Target, a YlbF family regulator from Latilactobacillus fuchuensis: MTEEKMLALEPAIVAELDRLTTLIQANQTVQRFQAIEQTVKQHPEIAQLQTDIEAAQKEAVQAVHYNKPNAARVDNQVADQLNQQLADNPLVQEYRAALYEANATLEYMTTYLQSQIDGLDE

Starting binder, an 89-residue miniprotein: MSKEEYKEILEDLIKLFKKAKDPKELKESIVILLELLSEFNFDSPEGEAIKAQNKALIAYLKYGPDSKEYKKAYKKYKEARIKFIKSLQ

Computed backbone of the complex, before any changes:
């Protein structure tokens, strides 16, 4: 959004856009997600699990490439086991819950605007 | 913050936009809202799907449903949504 385009809008509209921006920025779910995100991305145990998952997935892709379906199945089973360990981690669970809540808020607003767009064609 | 609070603000904004003299201004205002919401995209498959949805809606408003721009953006949205659904497994 360019500043010039916002300056062309009526003052009452600009004020409500500023109010919406402030409410989103002050949203405790968004703020909680932002705080947790850095901790999770730097956590050594979580980082190692993600590295091991990526390695297993790469091995599975390579096994498919070389037409080795049994090896690919085993590699995918290893990746699934490691993904379960990741999902069982309490910090990962908190991160995923916070992310879900933040995304649900944004999705609600997008869906509402989509319904207003549909109304324009009537 | 509850969905009702966001709904009330969005309703007030749409009401203000509808007071605009020109339906083109309403479409431009909704584009502004979608661009604003895209600034809060979270780095995740779900966030990318929401961002792609916003981009498709913007293309719809700017270029219309039969445009190459909308069809391309909608395809990208469908792809991002498939990735999101797969990430839930």
């Amino acid at each position: 959004m360019t500043e010039e385009k916002m300056l062309a809008l009526e003052p009452a509209i600009v004020a409500e856009l500023d109010r919406l921006t402030t409410l989103i920025q002050a949203n405790q779910t968004v703020q909680r997600f932002q705080a947790i995100e850095q901790t999770v991305k730097q956590h050594p145990e979580i980082a190692q699990l993600q590295t091991d998952i990526e390695a297993a997935q790469k091995e599975a892709v390579q096994a498919v490439h070389y037409n080795k379906p049994n090896a690919a199945r085993v590699d995918n089973q290893v990746a699934d086991q490691l993904n379960q360990q990741l999902a069982d981690n309490p910090l990962v669970q908190e991160y995923r819950a916070a992310l879900y809540e933040a995304n649900a808020t944004l999705e609600y607003m997008t869906t509402y605007l989509q319904s207003q767009i549909d109304g324009l064609d009537e | 913050m509850s969905k009702e609070e966001y709904k009330e603000i969005l309703e007030d904004l749409i009401k203000l936009f509808k007071k605009a003299k020109d339906p083109k201004e309403l479409k431009e205002s909704i584009v502004i809202l979608l661009e604003l919401l895209s600034e809060f995209n979270f780095d995740s498959p779900e966030g990318e799907a929401i961002k792609a949805q916003n981009k498709a809606l913007i293309a719809y408003l700017k270029y219309g449903p039969d445009s190459k721009e909308y069809k391309k953006a909608y395809k990208k949205y469908k792809e991002a949504r498939i990735k999101f659904i797969k990430s839930l497994q």

The site is mostly helical. One stretch of the target presents Ile13, Leu17, Leu20 and Ile24, and another presents Leu106, Met109, Tyr112, Leu113, Ile117 and Leu120, with polar residues such as Glu16, Asn103 and Gln116 among them. The binder meets this surface with three helices and the loop between its second and third. All structures and outcomes described here are computed, not measured.

## Candidate 1: I14E

With I14E, the design is expected to be a much stronger binder than the starting sequence. In the binder's first helix, Ile14 packs against target Gln116, whereas Glu14 only grazes target Tyr112. The pose also shifts: binder Ile9 gains target Met109 and binder Asp12 gains target Leu20, while binder Tyr6 loses its hydrogen bond to target Asn27. Since the glutamate itself touches so little, the benefit probably comes from the new seating of the helix. This candidate becomes the current lead.

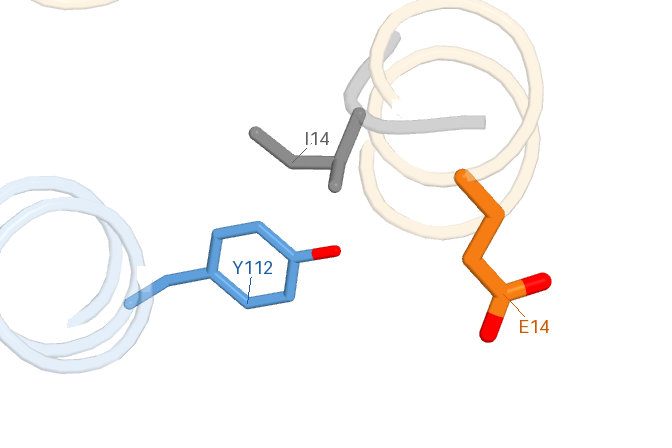
I14E beside target Tyr112, with the old binder laid onto the new pose, the old side chain in gray, the new one in orange and the target residue in blue. Throughout, dashed lines are the polar contacts of just the one model drawn; the text follows the consensus of the predictions, so the two can differ.

## Candidate 2: L37Q

The calculation strongly disfavors L37Q. Leu37, in the binder's second helix, rests on target Met109, and with glutamine there the complex has no reliable predicted arrangement. A polar amide is presumably hard to bury against a methionine, which offers little hydrogen bonding in exchange for the displaced water.

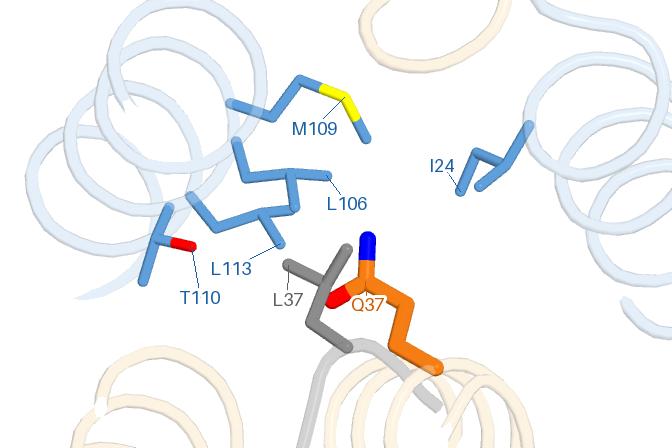
L37Q with target Ile24, Leu106, Met109, Thr110 and Leu113.

## Candidate 3: L33H

L33H is expected to give a much weaker binder than the current lead. Leu33 projects from the binder's second helix into a cluster formed by target Leu17, Leu20 and Leu113. The histidine variant cannot be placed on the target with confidence, perhaps because a flat, polar ring matches neither the shape nor the chemistry of these leucines.

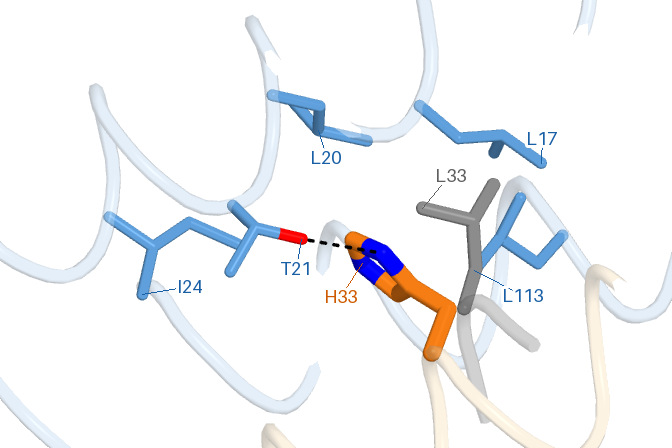
L33H among target Leu17, Leu20, Thr21, Ile24 and Leu113.

## Candidate 4: E14G + F17Y

Together, E14G + F17Y are heavily disfavored by the calculation. In the binder's first helix, Glu14 has little contact, but Phe17 lies against target Tyr112, Leu113 and Gln116. No dependable binding mode emerges for the double mutant. Glycine may loosen the helix, or the tyrosine hydroxyl may be awkward to bury; the two effects cannot be separated.

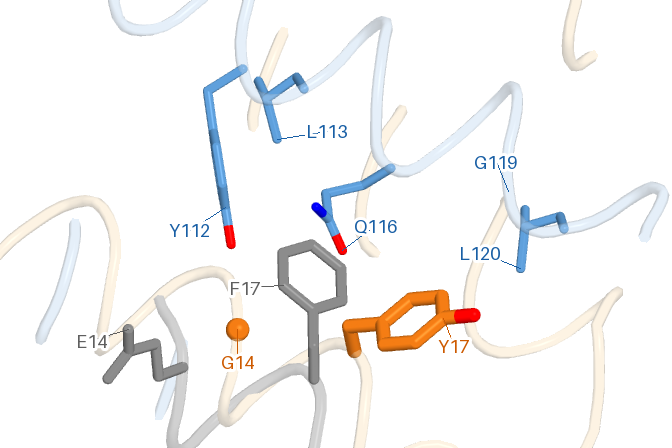
E14G + F17Y near target Tyr112, Leu113, Gln116, Gly119 and Leu120.

## Candidate 5: L33F

A much weaker binder is expected from L33F. Like the leucine it replaces, binder Phe33 contacts target Leu20 and Leu113, but it exchanges target Leu17 for Ile24. Other contacts rearrange, with binder Leu10 gaining target Tyr108 and binder Leu16 and Ile30 losing target Glu16 and Gln116, respectively. Taken with the histidine result, this suggests that the pocket suits leucine's shape and that hydrophobicity alone is not enough.

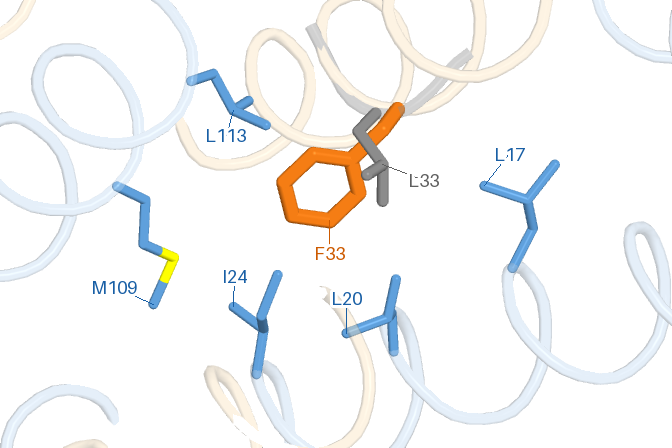
L33F among target Leu17, Leu20, Ile24, Met109 and Leu113.

## Candidate 6: E39L

E39L leaves predicted binding essentially unchanged. Neither glutamate nor leucine at this binder loop position keeps a persistent contact with the target, so the added hydrophobic surface appears to have no partner. Binder Ile9 loses its contact with target Met109 at no evident cost, and the mutation is not carried forward.

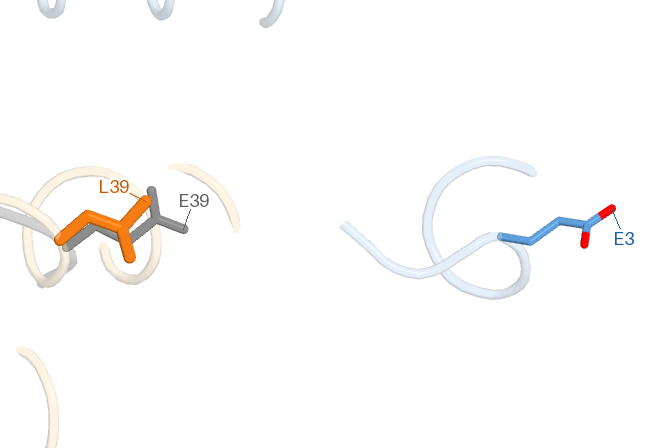
E39L with target Glu3.

## Candidate 7: K27L

The K27L mutant is expected to bind far more weakly. Lys27, in the binder's second helix, only brushes target Leu120, yet with leucine in its place the docking becomes uncertain. So slight a contact does not explain so large an effect, though the lysine may matter to the binder's own surface or fold.

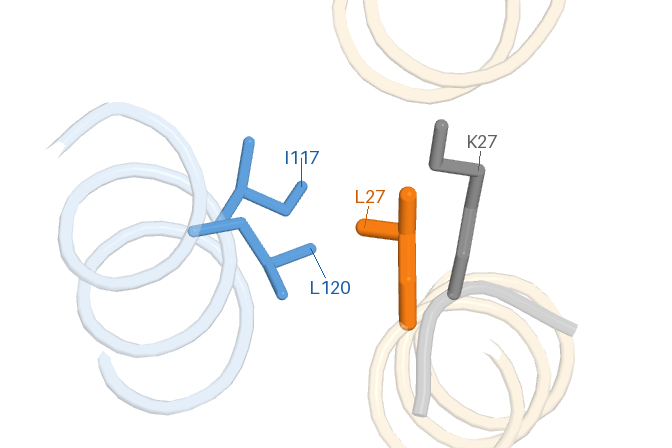
K27L near target Ile117 and Leu120, with the variant laid onto the earlier design's pose.

## Candidate 8: Y60F

The calculation has no clear preference between Y60F and the current lead. Tyr60, in the binder's third helix, packs against target Ile117 and hydrogen-bonds to target Asp121. Phe60 touches both residues but lacks the hydroxyl needed for that bond, which therefore seems to contribute little. The current lead keeps its tyrosine.

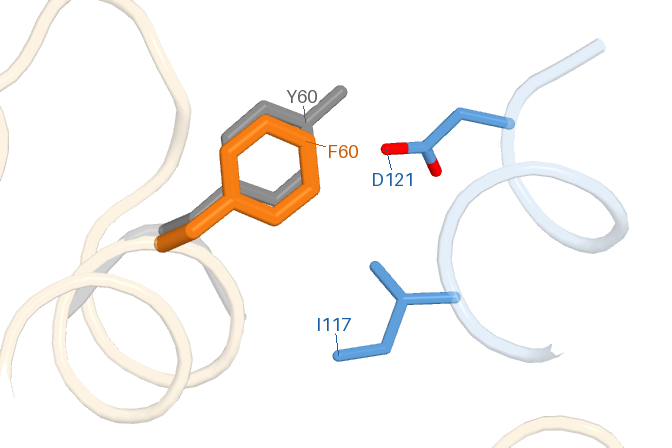
Y60F beside target Ile117 and Asp121.

## Candidate 9: A20F

A20F is disfavored by the calculation. Ala20, in the loop after the binder's first helix, makes only glancing contact with target Ile13. Phenylalanine packs against that residue more fully, but binder Lys15 loses its contact with target Glu16. The bulky ring may gain its local contact at the expense of the neighboring helix's fit.

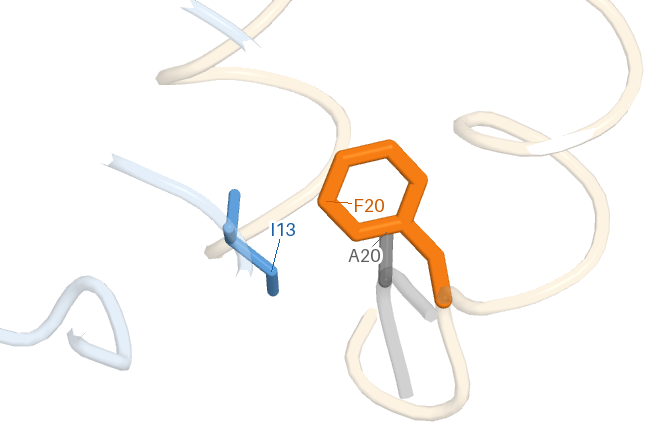
A20F beside target Ile13.

## Candidate 10: L34Q + I50V

Combining L34Q + I50V is expected to produce a much weaker binder. Leu34 in the binder's second helix meets target Leu113, and Ile50 in its third helix lies against target Asn103, Leu106 and Glu107. The mutant has no well-defined position on the target. Both mutations reduce nonpolar surface, one through an amide and the other through a shorter side chain, and either could be responsible.

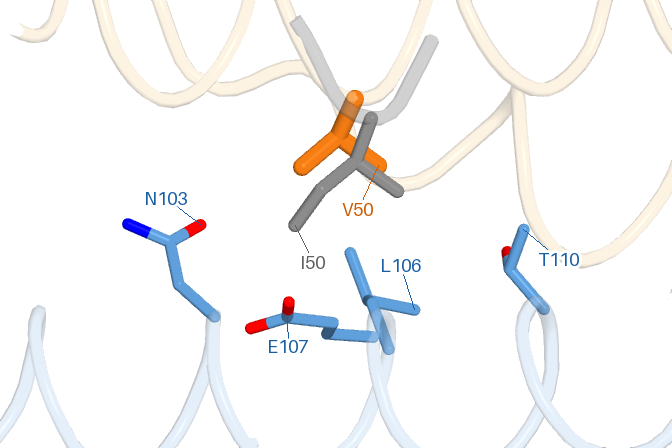
I50V near target Asn103, Leu106, Glu107 and Thr110, with the variant laid onto the earlier design's pose.

## Candidate 11: K62Q

K62Q is expected to bind about as well as the current lead. Lys62, in the binder's third helix, has no lasting target contact, and Gln62 just reaches target Lys5. Removing a positive charge near a target lysine could ease repulsion, but the position is apparently too peripheral for this to matter. Lys62 is retained.

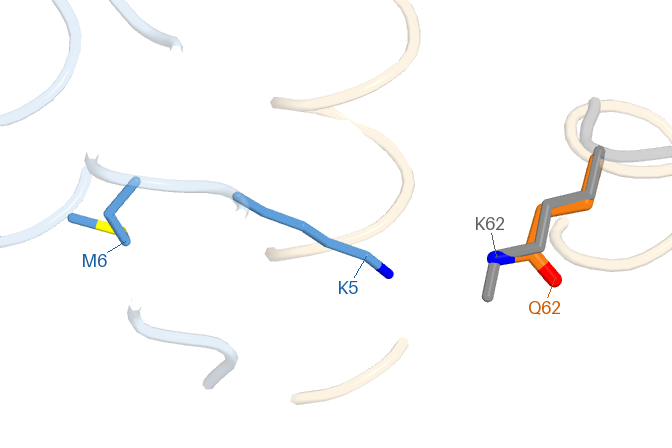
K62Q near target Lys5 and Met6.

## Candidate 12: E5T + F42A

The pair E5T + F42A is neither favored nor disfavored by the calculation. Glu5, in the binder's first helix, hydrogen-bonds to the backbone of target Gln28, whereas Thr5 only skims target Asn27 and Thr29. In the binder loop, Phe42 spans target Val30, Phe33, Leu99, Ala102 and Leu106, of which Ala42 keeps only Phe33.

New contacts from binder Ile9 to target Leu23 and Ile24, and from binder Leu10 to target Tyr108, may offset these losses. The effect of either mutation alone is unknown, and neither is kept.

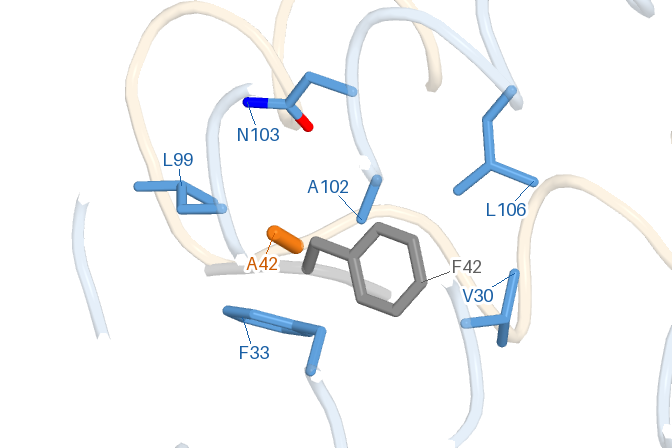
F42A with target Val30, Phe33, Leu99, Ala102, Asn103 and Leu106.

## Candidate 13: F40A

F40A is expected to make the design a weaker binder. From the same binder loop, Phe40 bridges target Ile24, Gln25, Val30 and Leu106, while alanine reaches only Leu106. Removing the ring probably leaves a largely nonpolar hollow unfilled, and a new contact between binder Ile9 and target Leu23 does not make up for it.

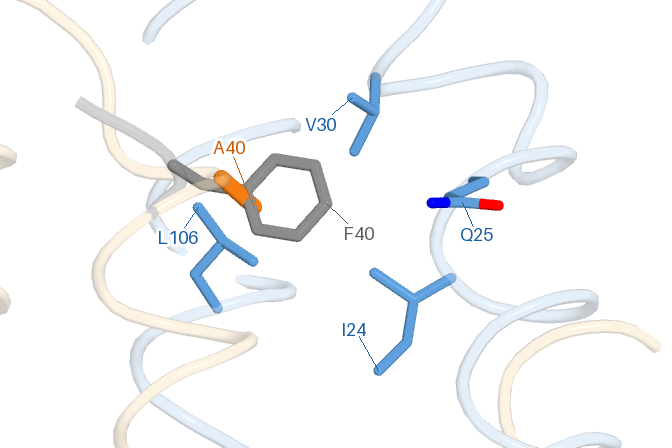
F40A with target Ile24, Gln25, Val30 and Leu106.

## Candidate 14: E28N

The calculation disfavors E28N. Both side chains at this position in the binder's second helix sit at the fringe of target Ala8 and Leu9, so direct contacts offer little explanation. Asparagine is a poorer helix former than glutamate, and binder Glu25 now meets the like-charged target Glu10; either might contribute.

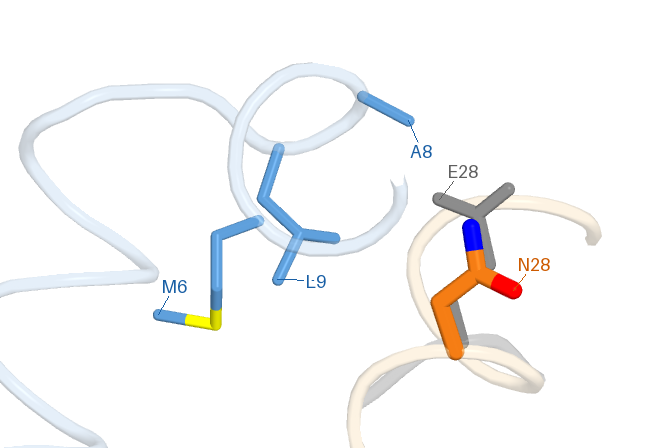
E28N near target Met6, Ala8 and Leu9.

## Candidate 15: K19V + P23M

With K19V + P23M, a weaker binder is expected. Lys19, at the end of the binder's first helix, forms a salt bridge with target Glu16, which valine gives up for contact with target Ala12. At the start of the binder's second helix, Met23 packs against target Leu120, which Pro23 hardly reaches. The lost charge pair is a plausible cause, but removing a proline from the start of a helix could also matter.

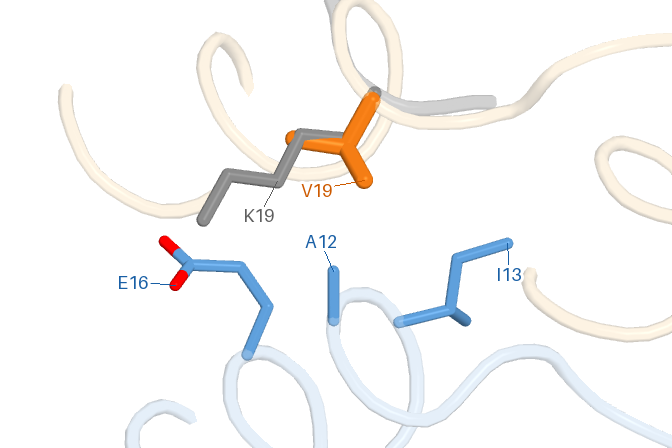
K19V near target Ala12, Ile13 and Glu16.

## Candidate 16: L13F

L13F is favored by the calculation. Leu13, in the binder's first helix, lies between target Leu20 and Tyr112. Phenylalanine keeps both contacts and extends to target Met109, while binder Met1 gains target Asn27. The larger ring seems to fill available space, and methionine and tyrosine are good neighbors for an aromatic side chain. This candidate becomes the current lead.

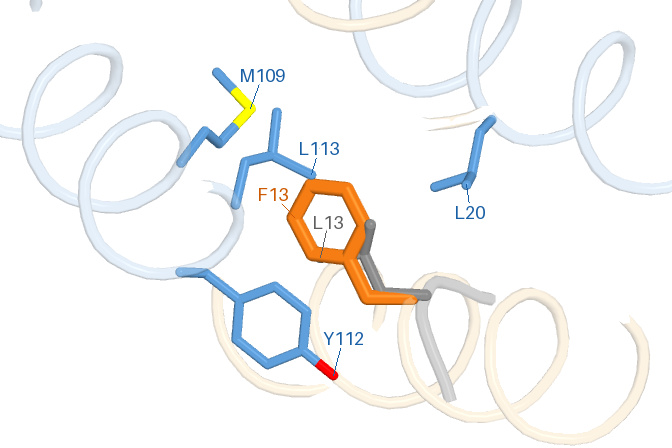
L13F among target Leu20, Met109, Tyr112 and Leu113.

## Candidate 17: L26K + G47S

Adding L26K + G47S is expected to yield a stronger binder. Leu26, in the binder's second helix, contacts target Leu120. Lysine preserves that packing and also lies against and hydrogen-bonds to target Gln116, consistent with its long nonpolar stem and charged tip. In the binder's third helix, Ser47 is as marginal to target Asn103 as Gly47, although serine may steady the helix.

Elsewhere, binder Ile32 gains target Leu17 and binder Glu46 hydrogen-bonds to target Asn103. Losses include the bond from binder Tyr60 to target Asp121. Neither mutation can be credited alone, and both pass into the current lead.

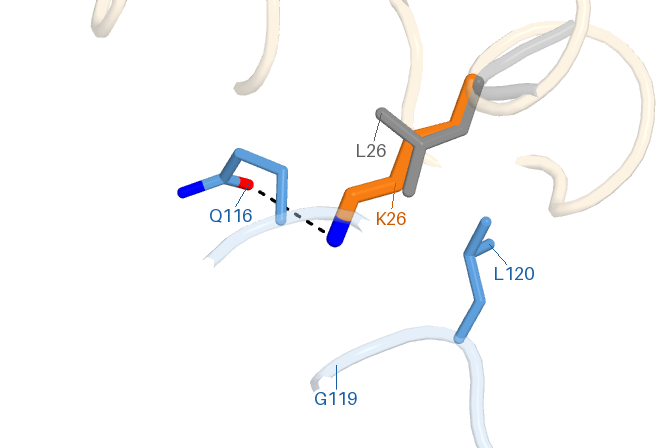
L26K near target Gln116, Gly119 and Leu120.

## Candidate 18: M1H + L37F

Relative to the current lead, M1H + L37F is disfavored by the calculation. The binder's N-terminal Met1 touches target Asn27 and Thr105, and histidine holds no stable contact there. Binder Phe37 keeps the leucine's contact with target Met109 and adds target Leu113, while binder Ser47 gains a hydrogen bond to target Asn103. The lost terminal packing or crowding by the ring could outweigh these gains, and neither mutation is kept.

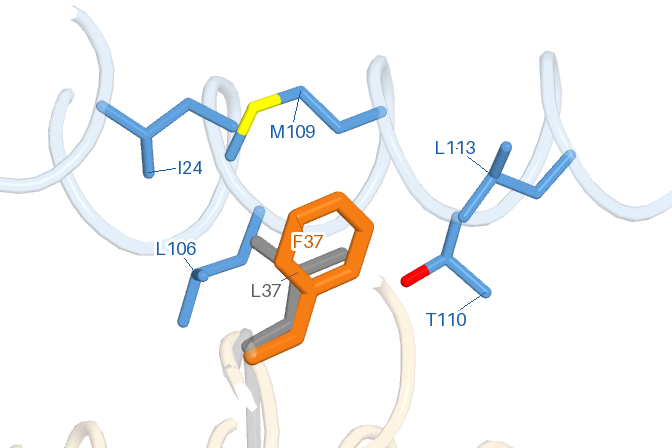
L37F with target Ile24, Leu106, Met109, Thr110 and Leu113.

## Final design and preferences of the site

The best design overall is candidate 17, which carries L13F + I14E + L26K + G47S. It has a confidently modelled interface and is expected to be a much stronger binder than the starting design.

Final sequence: MSKEEYKEILEDFEKLFKKAKDPKEKKESIVILLELLSEFNFDSPESEAIKAQNKALIAYLKYGPDSKEYKKAYKKYKEARIKFIKSLQ

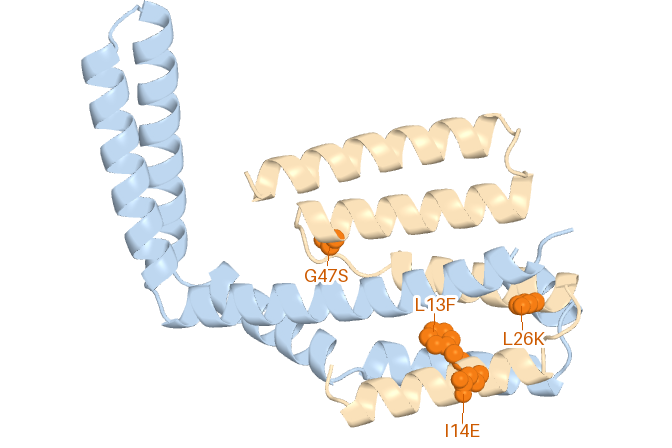
The final complex, with the target in pale blue, the binder in pale orange and the side chains that differ from the start as orange spheres.

The predictions favor a nonpolar center with side chains matched to the available space. Binder position 13 prefers phenylalanine to leucine against target Leu20, Met109 and Tyr112, whereas position 33 prefers leucine to either ring tested against target Leu17, Leu20 and Leu113. Binder Leu37 on target Met109 and binder Phe40 between target Ile24 and Leu106 are also worth keeping. Binder Phe17, Leu34 and Ile50 appear to belong to this core, though they are tested only in double mutants.

Around the edge, the predictions favor glutamate at binder position 14, Lys26 beside target Gln116 when combined with Ser47, and retention of Lys27, Glu28 and probably Lys19. The mutations tried at binder positions 39, 60 and 62 make little difference. The changes to avoid are polar groups in the core, loss of the ring at binder position 40, and added hydrophobic bulk at positions 20 and 27, even where it creates a new contact.